# A minibinder against a DsrE family protein

The binder covers a helix and a neighbouring strand near the C-terminus of a DsrE family protein from Psychrobacter, using two helices and an N-terminal tail.

Target: MPLAQTSTKDNAILLLVTRDPSHPLAKHALRYAQALLELSNRDSTANDDTAHILKVFFYADGARTANGFNWQTADQLDITNGWQRLAERYNLALPVCVSTALARGISDTDNARRHKLKARLENHDLHDSSHEDGEKDDANKAVSSPSSNIKVHDSQQCGRLELSNLAARFSLVGLGELATLLSDAERVIQF

Starting binder: MEEGIFIQDRKAKSDNLSLMESLLSGAIDRFKRADDYDEEDREYFLSEIEKMAEALKNYIKSNSN

The predicted pose of the binder on its target:
């Protein structure tokens, strides 16, 4: 049973990933996480009270790790896929600071809708000013897009399923989650 | 500066505390700027302040044993 006898406290190690996937330290963070998870997995049956619990948090440029739309850089995609595999294999949560993700163009469906609405409320360039703008659907009037021949009907076809460019297994969370992780961590390693 | 890895153990903790204080200060600042936001957004910012304050309190308590 999970009596655990947990000795004094959780031996949590927090990896705070702040560099984007193309940075050398981003690869080091992934390798470190994999090594710790493999080691903990091998010794999990030893009921060793010194076992470490690994947590990660993606912040600042590290939020770019969660971009599922990284077709421009193969190395960046490899790093993102590496974290996804760790999350799947070890049930590792991959929280990402929502504000720094949004600032870098990364969003899930709910935040993309809210971000688009807030941008129209604050916008200086969309001065159409109609909240219900439905008759103009100016949010989509640009589907005929002034730039020429960009075909947007494909996004129309399945758009609601693909409003998110957040890679699978990542979740957008507030910085309160980071504060909790910092409070719980025995050691913080920033990359 | 450009490529350092920083390691902060709980007991060597001045930078960790500074980061947590920065997070709380930023959350308060965002709440004060939320005049233009609807009530749901203001409740979200307030809940973030509460979570950060609780985390800071717990951090201080666990470091005083």
């Amino acid at each position: 049973m999970p009596l655990a006898q947990t000795s004094t406290k959780d031996n949590a190690i927090l990896l705070l990933v702040t560099r984007d996937p193309s940075h050398p330290l981003a690869k080091h963070a992934l390798r470190y996480a994999q090594a710790l998870l493999e080691l903990s997995n091998r010794d999990s049956t030893a009921n060793d009270d010194t076992a470490h619990i690994l947590k990660v948090f993606f912040y600042a440029d590290g939020a770019r790790t969660a971009n599922g739309f990284n077709w421009q850089t193969a190395d960046q995609l490899d790093i993102t896929n590496g974290w996804q595999r760790l999350a799947e294999r070890y049930n590792l949560a991959l929280p990402v600071c929502v504000s720094t993700a949004l600032a870098r163009g990364i969003s899930d469906t709910d935040n993309a809708r809210r971000h688009k609405l807030k941008a129209r409320l604050e916008n200086h360039d969309l001065h159409d000013s109609s909240h219900e703008d439905g008759e103009k659907d100016d949010a989509n009037k640009a589907v005929s897009s002034p730039s020429s021949n960009i075909k947007v009907h494909d996004s129309q076809q399945c758009g609601r399923l693909e409003l998110s460019n957040l890679a699978a297994r990542f979740s957008l969370v507030g910085l309160g989650e980071l504060a909790t992780l910092l409070s719980d961590a025995e050691r913080v390693i920033q990359f | 500066m450009e490529e350092g890895i920083f390691i902060q153990d709980r007991k060597a903790k001045s930078d960790n505390l500074s980061l947590m204080e920065s997070l709380l200060s930023g959350a308060i600042d965002r709440f004060k700027r939320a005049d233009d936001y609807d009530e749901e957004d203001r409740e979200y910012f307030l809940s973030e302040i509460e979570k950060m304050a609780e985390a800071l309190k717990n951090y201080i308590k666990s470091n005083s044993n």

All structures here are computed, and each change in binding is a model's prediction rather than a measurement. Swaps are always in the binder, and each trial modifies the incumbent, the best design so far.

## The tail and the two helices

What do D9G, L19F and K51Q do together? Predicted binding is reduced. D9 formed a salt bridge with target R187, while L19 and K51 rested on target L182 and G176. The variant has no reliable placement, so the cause stays open.

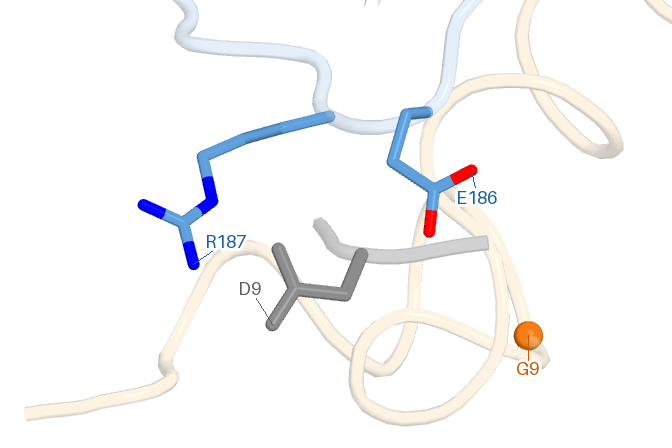
D9G overlaid on the earlier pose near target E186 and R187, with the old side chain gray, the new orange and the target blue. Throughout, dashed lines are the polar contacts of just the one model drawn; the description keeps to bonds found in a majority of the models.

How do D9E, Y37L and E48T fare? Predicted affinity decreases, and the pose is uncertain. E9 keeps its charge and Y37 had no lasting contact, so suspicion falls on losing E48. It hydrogen-bonded to the backbone of target L175 and G176, which threonine may be too short to reach.

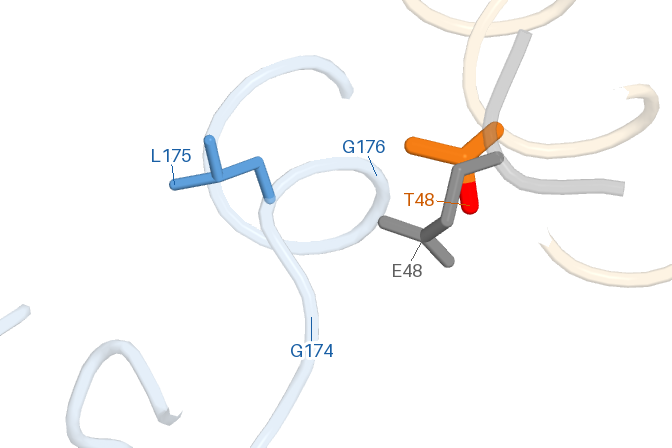
E48T beside target G174, L175 and G176.

What about M1F with M52K? Predicted binding is reduced, with no dependable pose. M1 had no regular partner, but M52, in the second helix, lay against target L175, G176 and A179. Lysine's charge probably suits that nonpolar patch poorly.

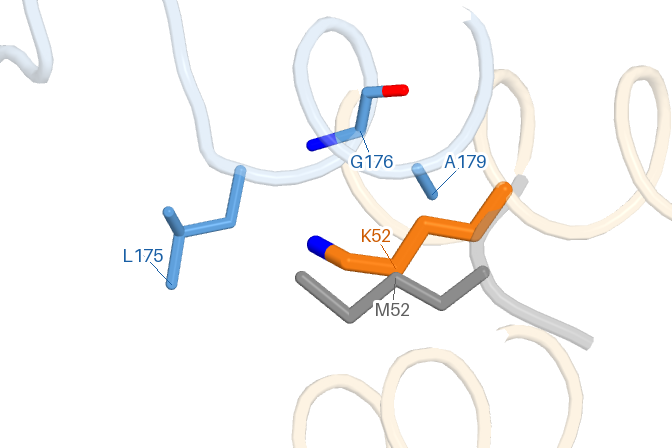
M52K beside target L175, G176 and A179.

What follows from E2Y, R30G and E48R? Predicted affinity falls, and docking is uncertain. E2 and R30 only grazed the target. The likelier cause is replacing E48's hydrogen-bond acceptor with a positively charged donor.

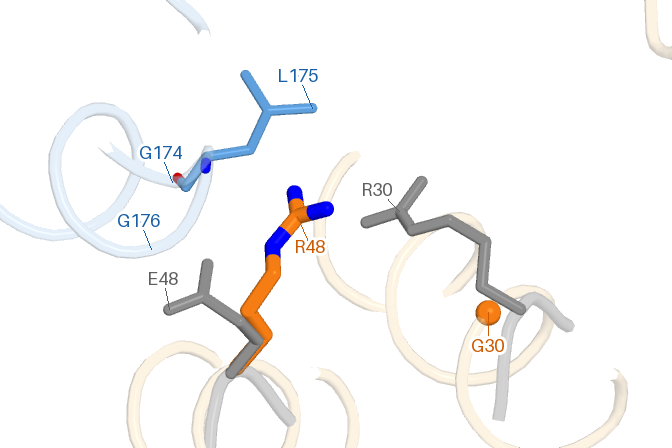
E48R and R30G overlaid on the earlier pose near target G174, L175 and G176.

And E3R, I5N and L23A? Predicted binding is reduced, and the binder finds no clear position. E3 was marginal, but I5 met target L25 and F191, and L23 met target L175, L178 and A179. Polar asparagine and small alanine may both give up hydrophobic burial.

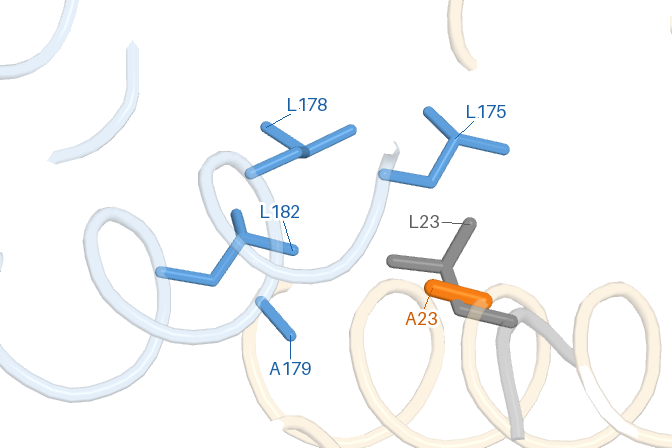
L23A overlaid on the earlier pose near target L175, L178, A179 and L182.

## The helical face and the adjoining loop

What happens with M1S, A27Q and M52I? Predicted affinity increases, making this the incumbent. S1 stays free, Q27 brushes target L175, and I52 keeps target L175 and A179 while giving up G176. A stiffer hydrophobic side chain may fit better there, though no swap is tested alone.

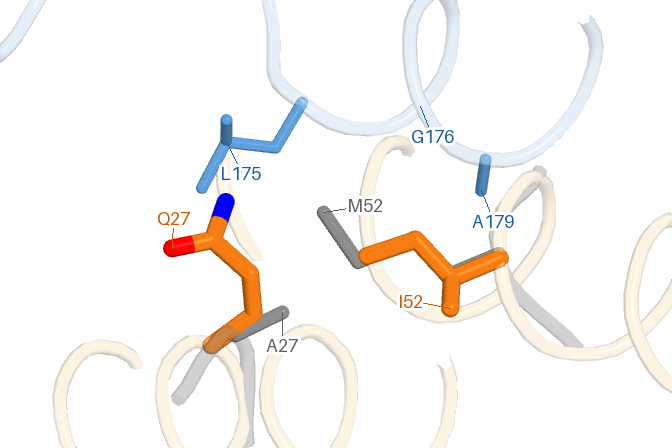
M52I and A27Q beside target L175, G176 and A179.

What do R10L and R30G change? Predicted binding is essentially unchanged, and the incumbent stays. R10's hydrogen bonds to target S183, A185 and E186 vanish, along with nearby tail contacts and R30's light touch on target L175. Neither arginine appears essential.

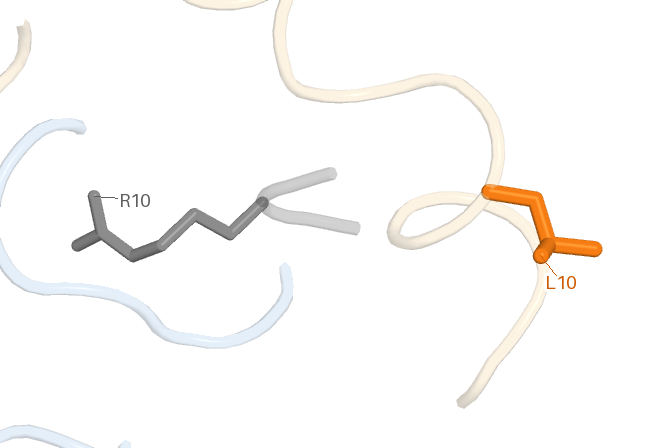
R10L with the old binder overlaid on the new pose, and no target residue near enough to draw.

How does G4P with L19F turn out? Predicted binding is improved, and both swaps carry forward. P4 has no stable contact. L19, in the first helix, reached only target L182, whereas F19 also reaches target L16, Y59 and L178. The ring plausibly fills a hydrophobic hollow, which suggests it was not the problem in the first trial.

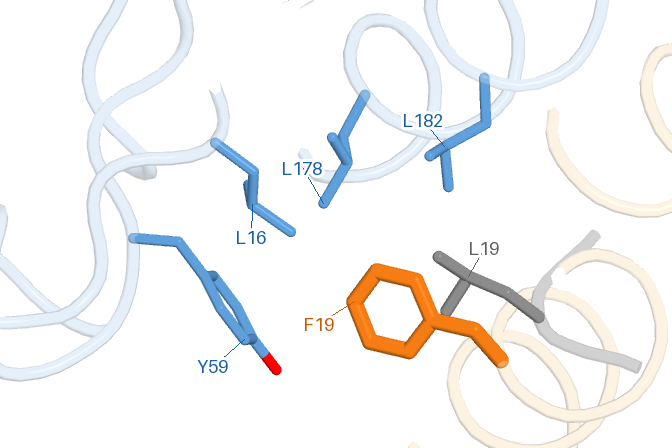
L19F beside target L16, Y59, L178 and L182.

What about N16I and Y59F in the binder? Predicted affinity rises, and this becomes the incumbent. N16 skimmed target L182 and V188, while I16 settles against both, matching their nonpolar character. F59 keeps the tyrosine's contact and backbone hydrogen bond with target S183. The pose also shifts, so credit is hard to assign.

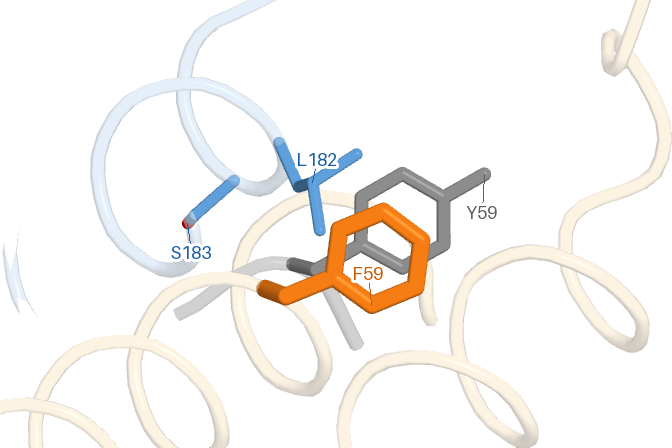
Binder Y59F beside target L182 and S183.

## The helix rim and the strand edge

What comes of Y44G with E48L? Predicted affinity decreases sharply, leaving no trustworthy pose. Y44 lightly touched target V98 and G174. Leucine cannot make E48's hydrogen bonds at the start of the target helix, and glycine may also loosen the binder's second helix.

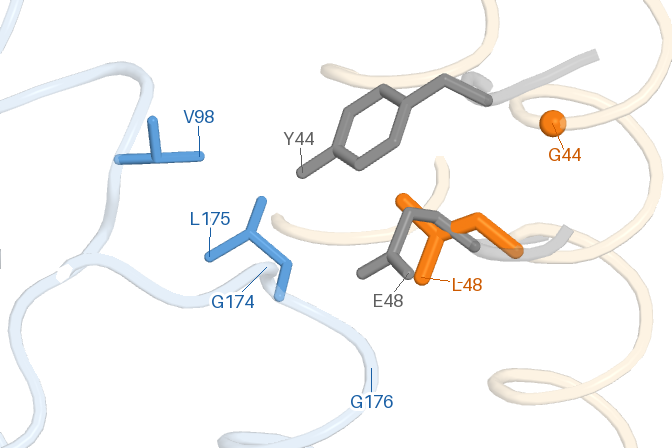
E48L and Y44G overlaid on the earlier pose near target V98, G174, L175 and G176.

How do F6V and L23I compare with the incumbent? Predicted binding is greatly reduced. F6 leaned on target H28, whereas V6 only grazes target V188 and I189. I23 still meets target L175 and L178. The pose shifts and the tail even gains backbone hydrogen bonds to the strand, so the contacts do not explain the loss well.

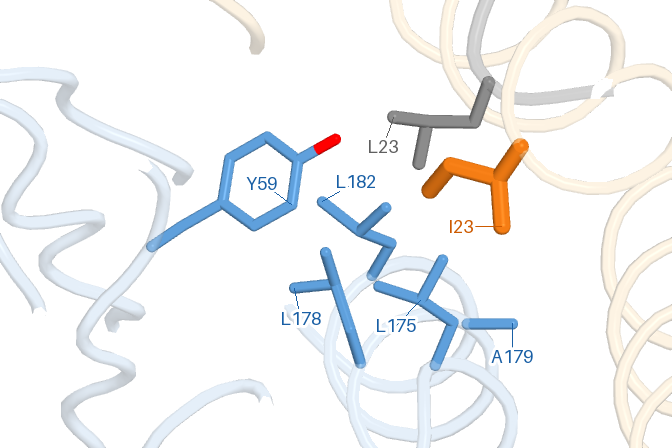
L23I beside target Y59, L175, L178, A179 and L182.

What do I5F, I7G and Q8N bring? Predicted binding is improved, and all three are kept. I5 only brushed target L25, while F5's backbone hydrogen-bonds to target R19. G7 gives up I7's contact with target F191. N8 lies against target I189 and F191, replacing Q8's backbone pairing with target Q190. Glycine may let the tail settle differently.

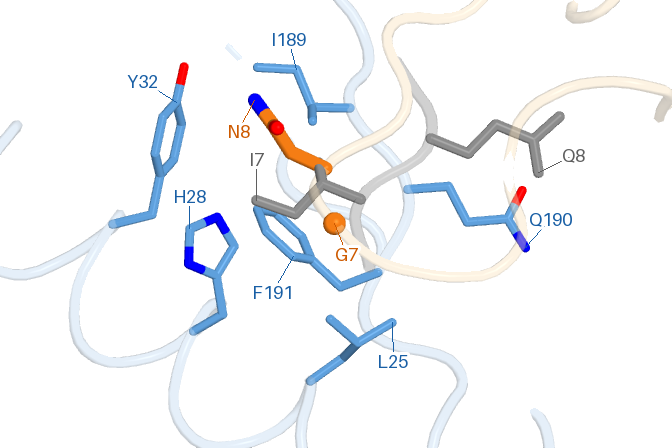
Q8N and I7G, with the old binder overlaid on the new pose, near target L25, H28, I189, Q190 and F191.

And F5Y, M20I, L23F and F59Q? Predicted affinity drops steeply, and no pose is convincing. F5 bonded to target R19, M20 covered target A179 and L182, L23 covered target L175 and L178, and F59 met target S183. Reshaping so much of the helical face may spoil its fit, but no single swap can be blamed.

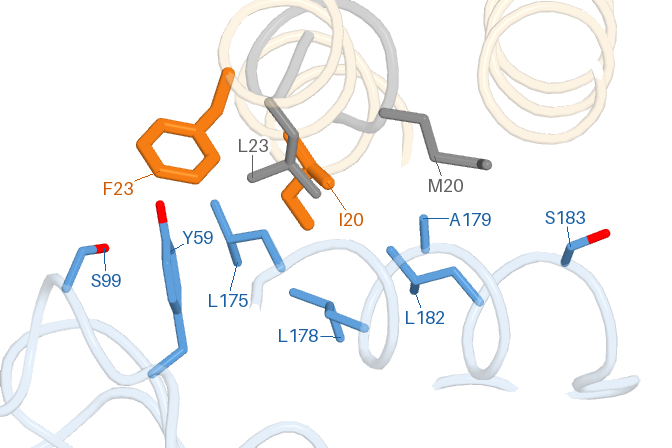
L23F and M20I near target L175, L178, A179, L182 and S183.

What is the effect of R10I with S18D? Predicted binding stays about level, so neither is adopted. R10 sat near the like charge of target R187, whereas I10 pairs through its backbone with target V188, a role K11 loses. D9 trades its bond to target Q190 for a salt bridge with target R187, and position 18 remains uninvolved. Gains and losses may cancel.

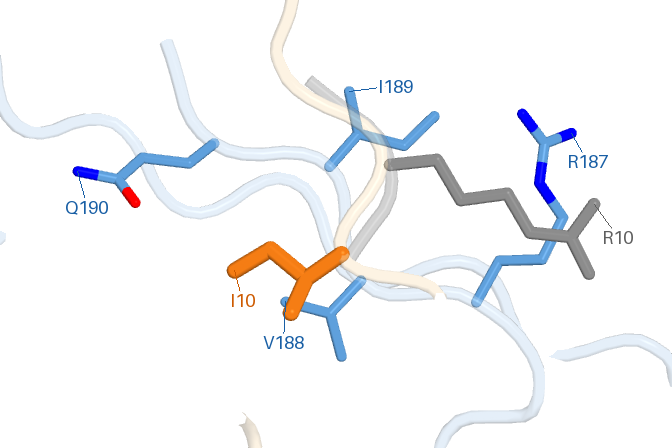
R10I beside target R187, V188, I189 and Q190.

How do F5L and M20H fare? Predicted binding is much reduced, with no reliable docking. F5's bond to target R19 used its backbone, which leucine retains. The stronger suspect is polar histidine replacing M20 against target A179 and L182.

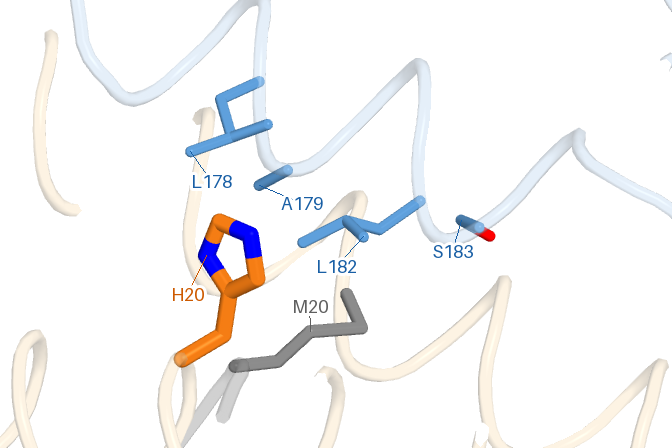
M20H overlaid on the earlier pose near target L178, A179, L182 and S183.

What about D9K with E48V? Predicted affinity decreases strongly, and the placement is uncertain. D9's backbone paired with target Q190, and lysine could bring positive charge near target R187. Valine, like the other replacements for E48, lacks the carboxylate that bonded to target L175 and G176.

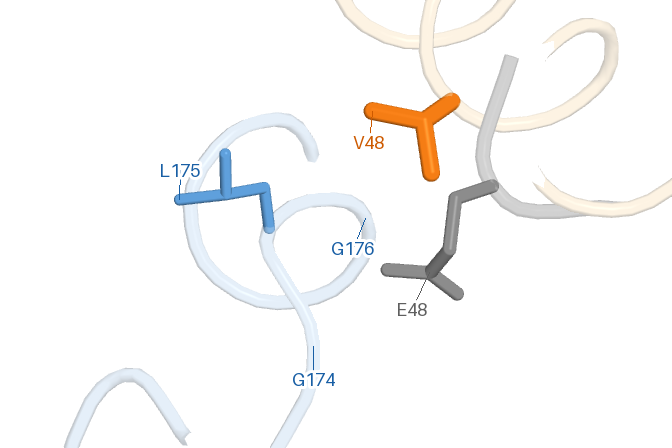
E48V beside target G174, L175 and G176.

## The tail and the second helix

What results from E2P, D9G, R10I and S62K? Predicted affinity increases, giving a new incumbent. P2 stays free, G9 preserves the backbone pairing with target Q190, and I10 rests on target R187 without repelling it. S62 had no consistent partner, but K62 hydrogen-bonds to the backbone of target S183, D184 and A185. Lysine suits the exposed carbonyls at a helix's end and may supply the gain, although it is never tested alone.

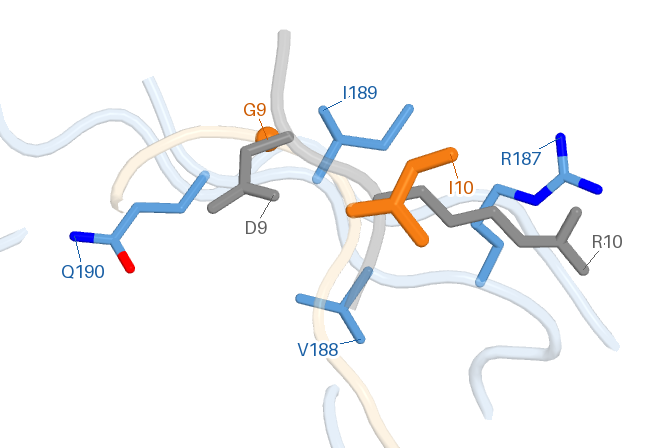
R10I and D9G beside target R187, V188, I189 and Q190.

What do P4H and A55H do? Predicted binding is reduced, so the incumbent stands. Position 4 remains out of contact. H55 keeps target A179 and adds a hydrogen bond to target T180, but the bonds from binder positions 55 and 59 to target S183 disappear, as do K62's to target D184 and A185. The larger side chain may push the helices apart.

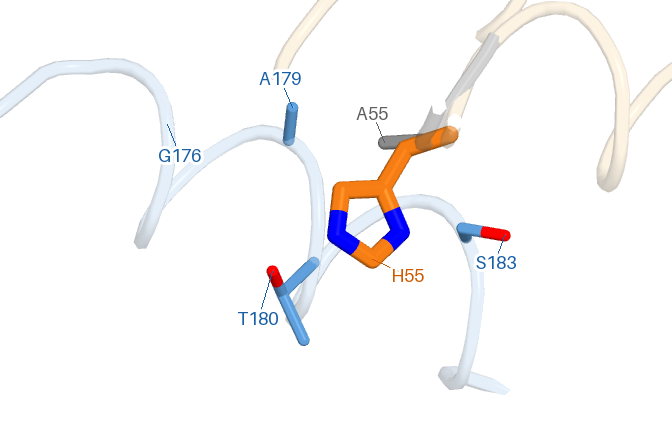
A55H beside target G176, A179, T180 and S183.

## The whole interface

The best design comes from the E2P, D9G, R10I and S62K trial, and its predicted binding is far better than that of the starting binder.

Final binder: SPEPFFGNGIKAKSDILSFMESLLSGQIDRFKRADDYDEEDREYFLSEIEKIAEALKNFIKKNSN

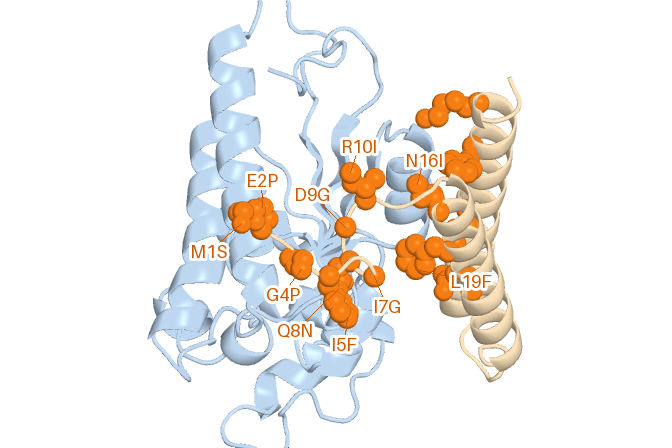
The final complex, with the target pale blue, the binder pale orange and side chains that differ from the start as orange spheres.

Because swaps came in groups, preferences at single positions are inferences. The predictions favor a hydrophobic binder face of I16, F19, M20, L23 and I52 over target L175, L178, A179, L182 and V188, with the F19 ring reaching target Y59. They also favor polar anchors at both ends of the target helix: glutamate at binder position 48 and lysine at 62. Between these, a small A55 appears to let the binder's backbone approach target S183. The tail pairs with target V188 and Q190 through its backbone and tolerates more varied side chains.

The predictions argue against replacing E48, putting polar or charged groups at binder positions 20 or 52, reshaping L23, and adding bulk at 55.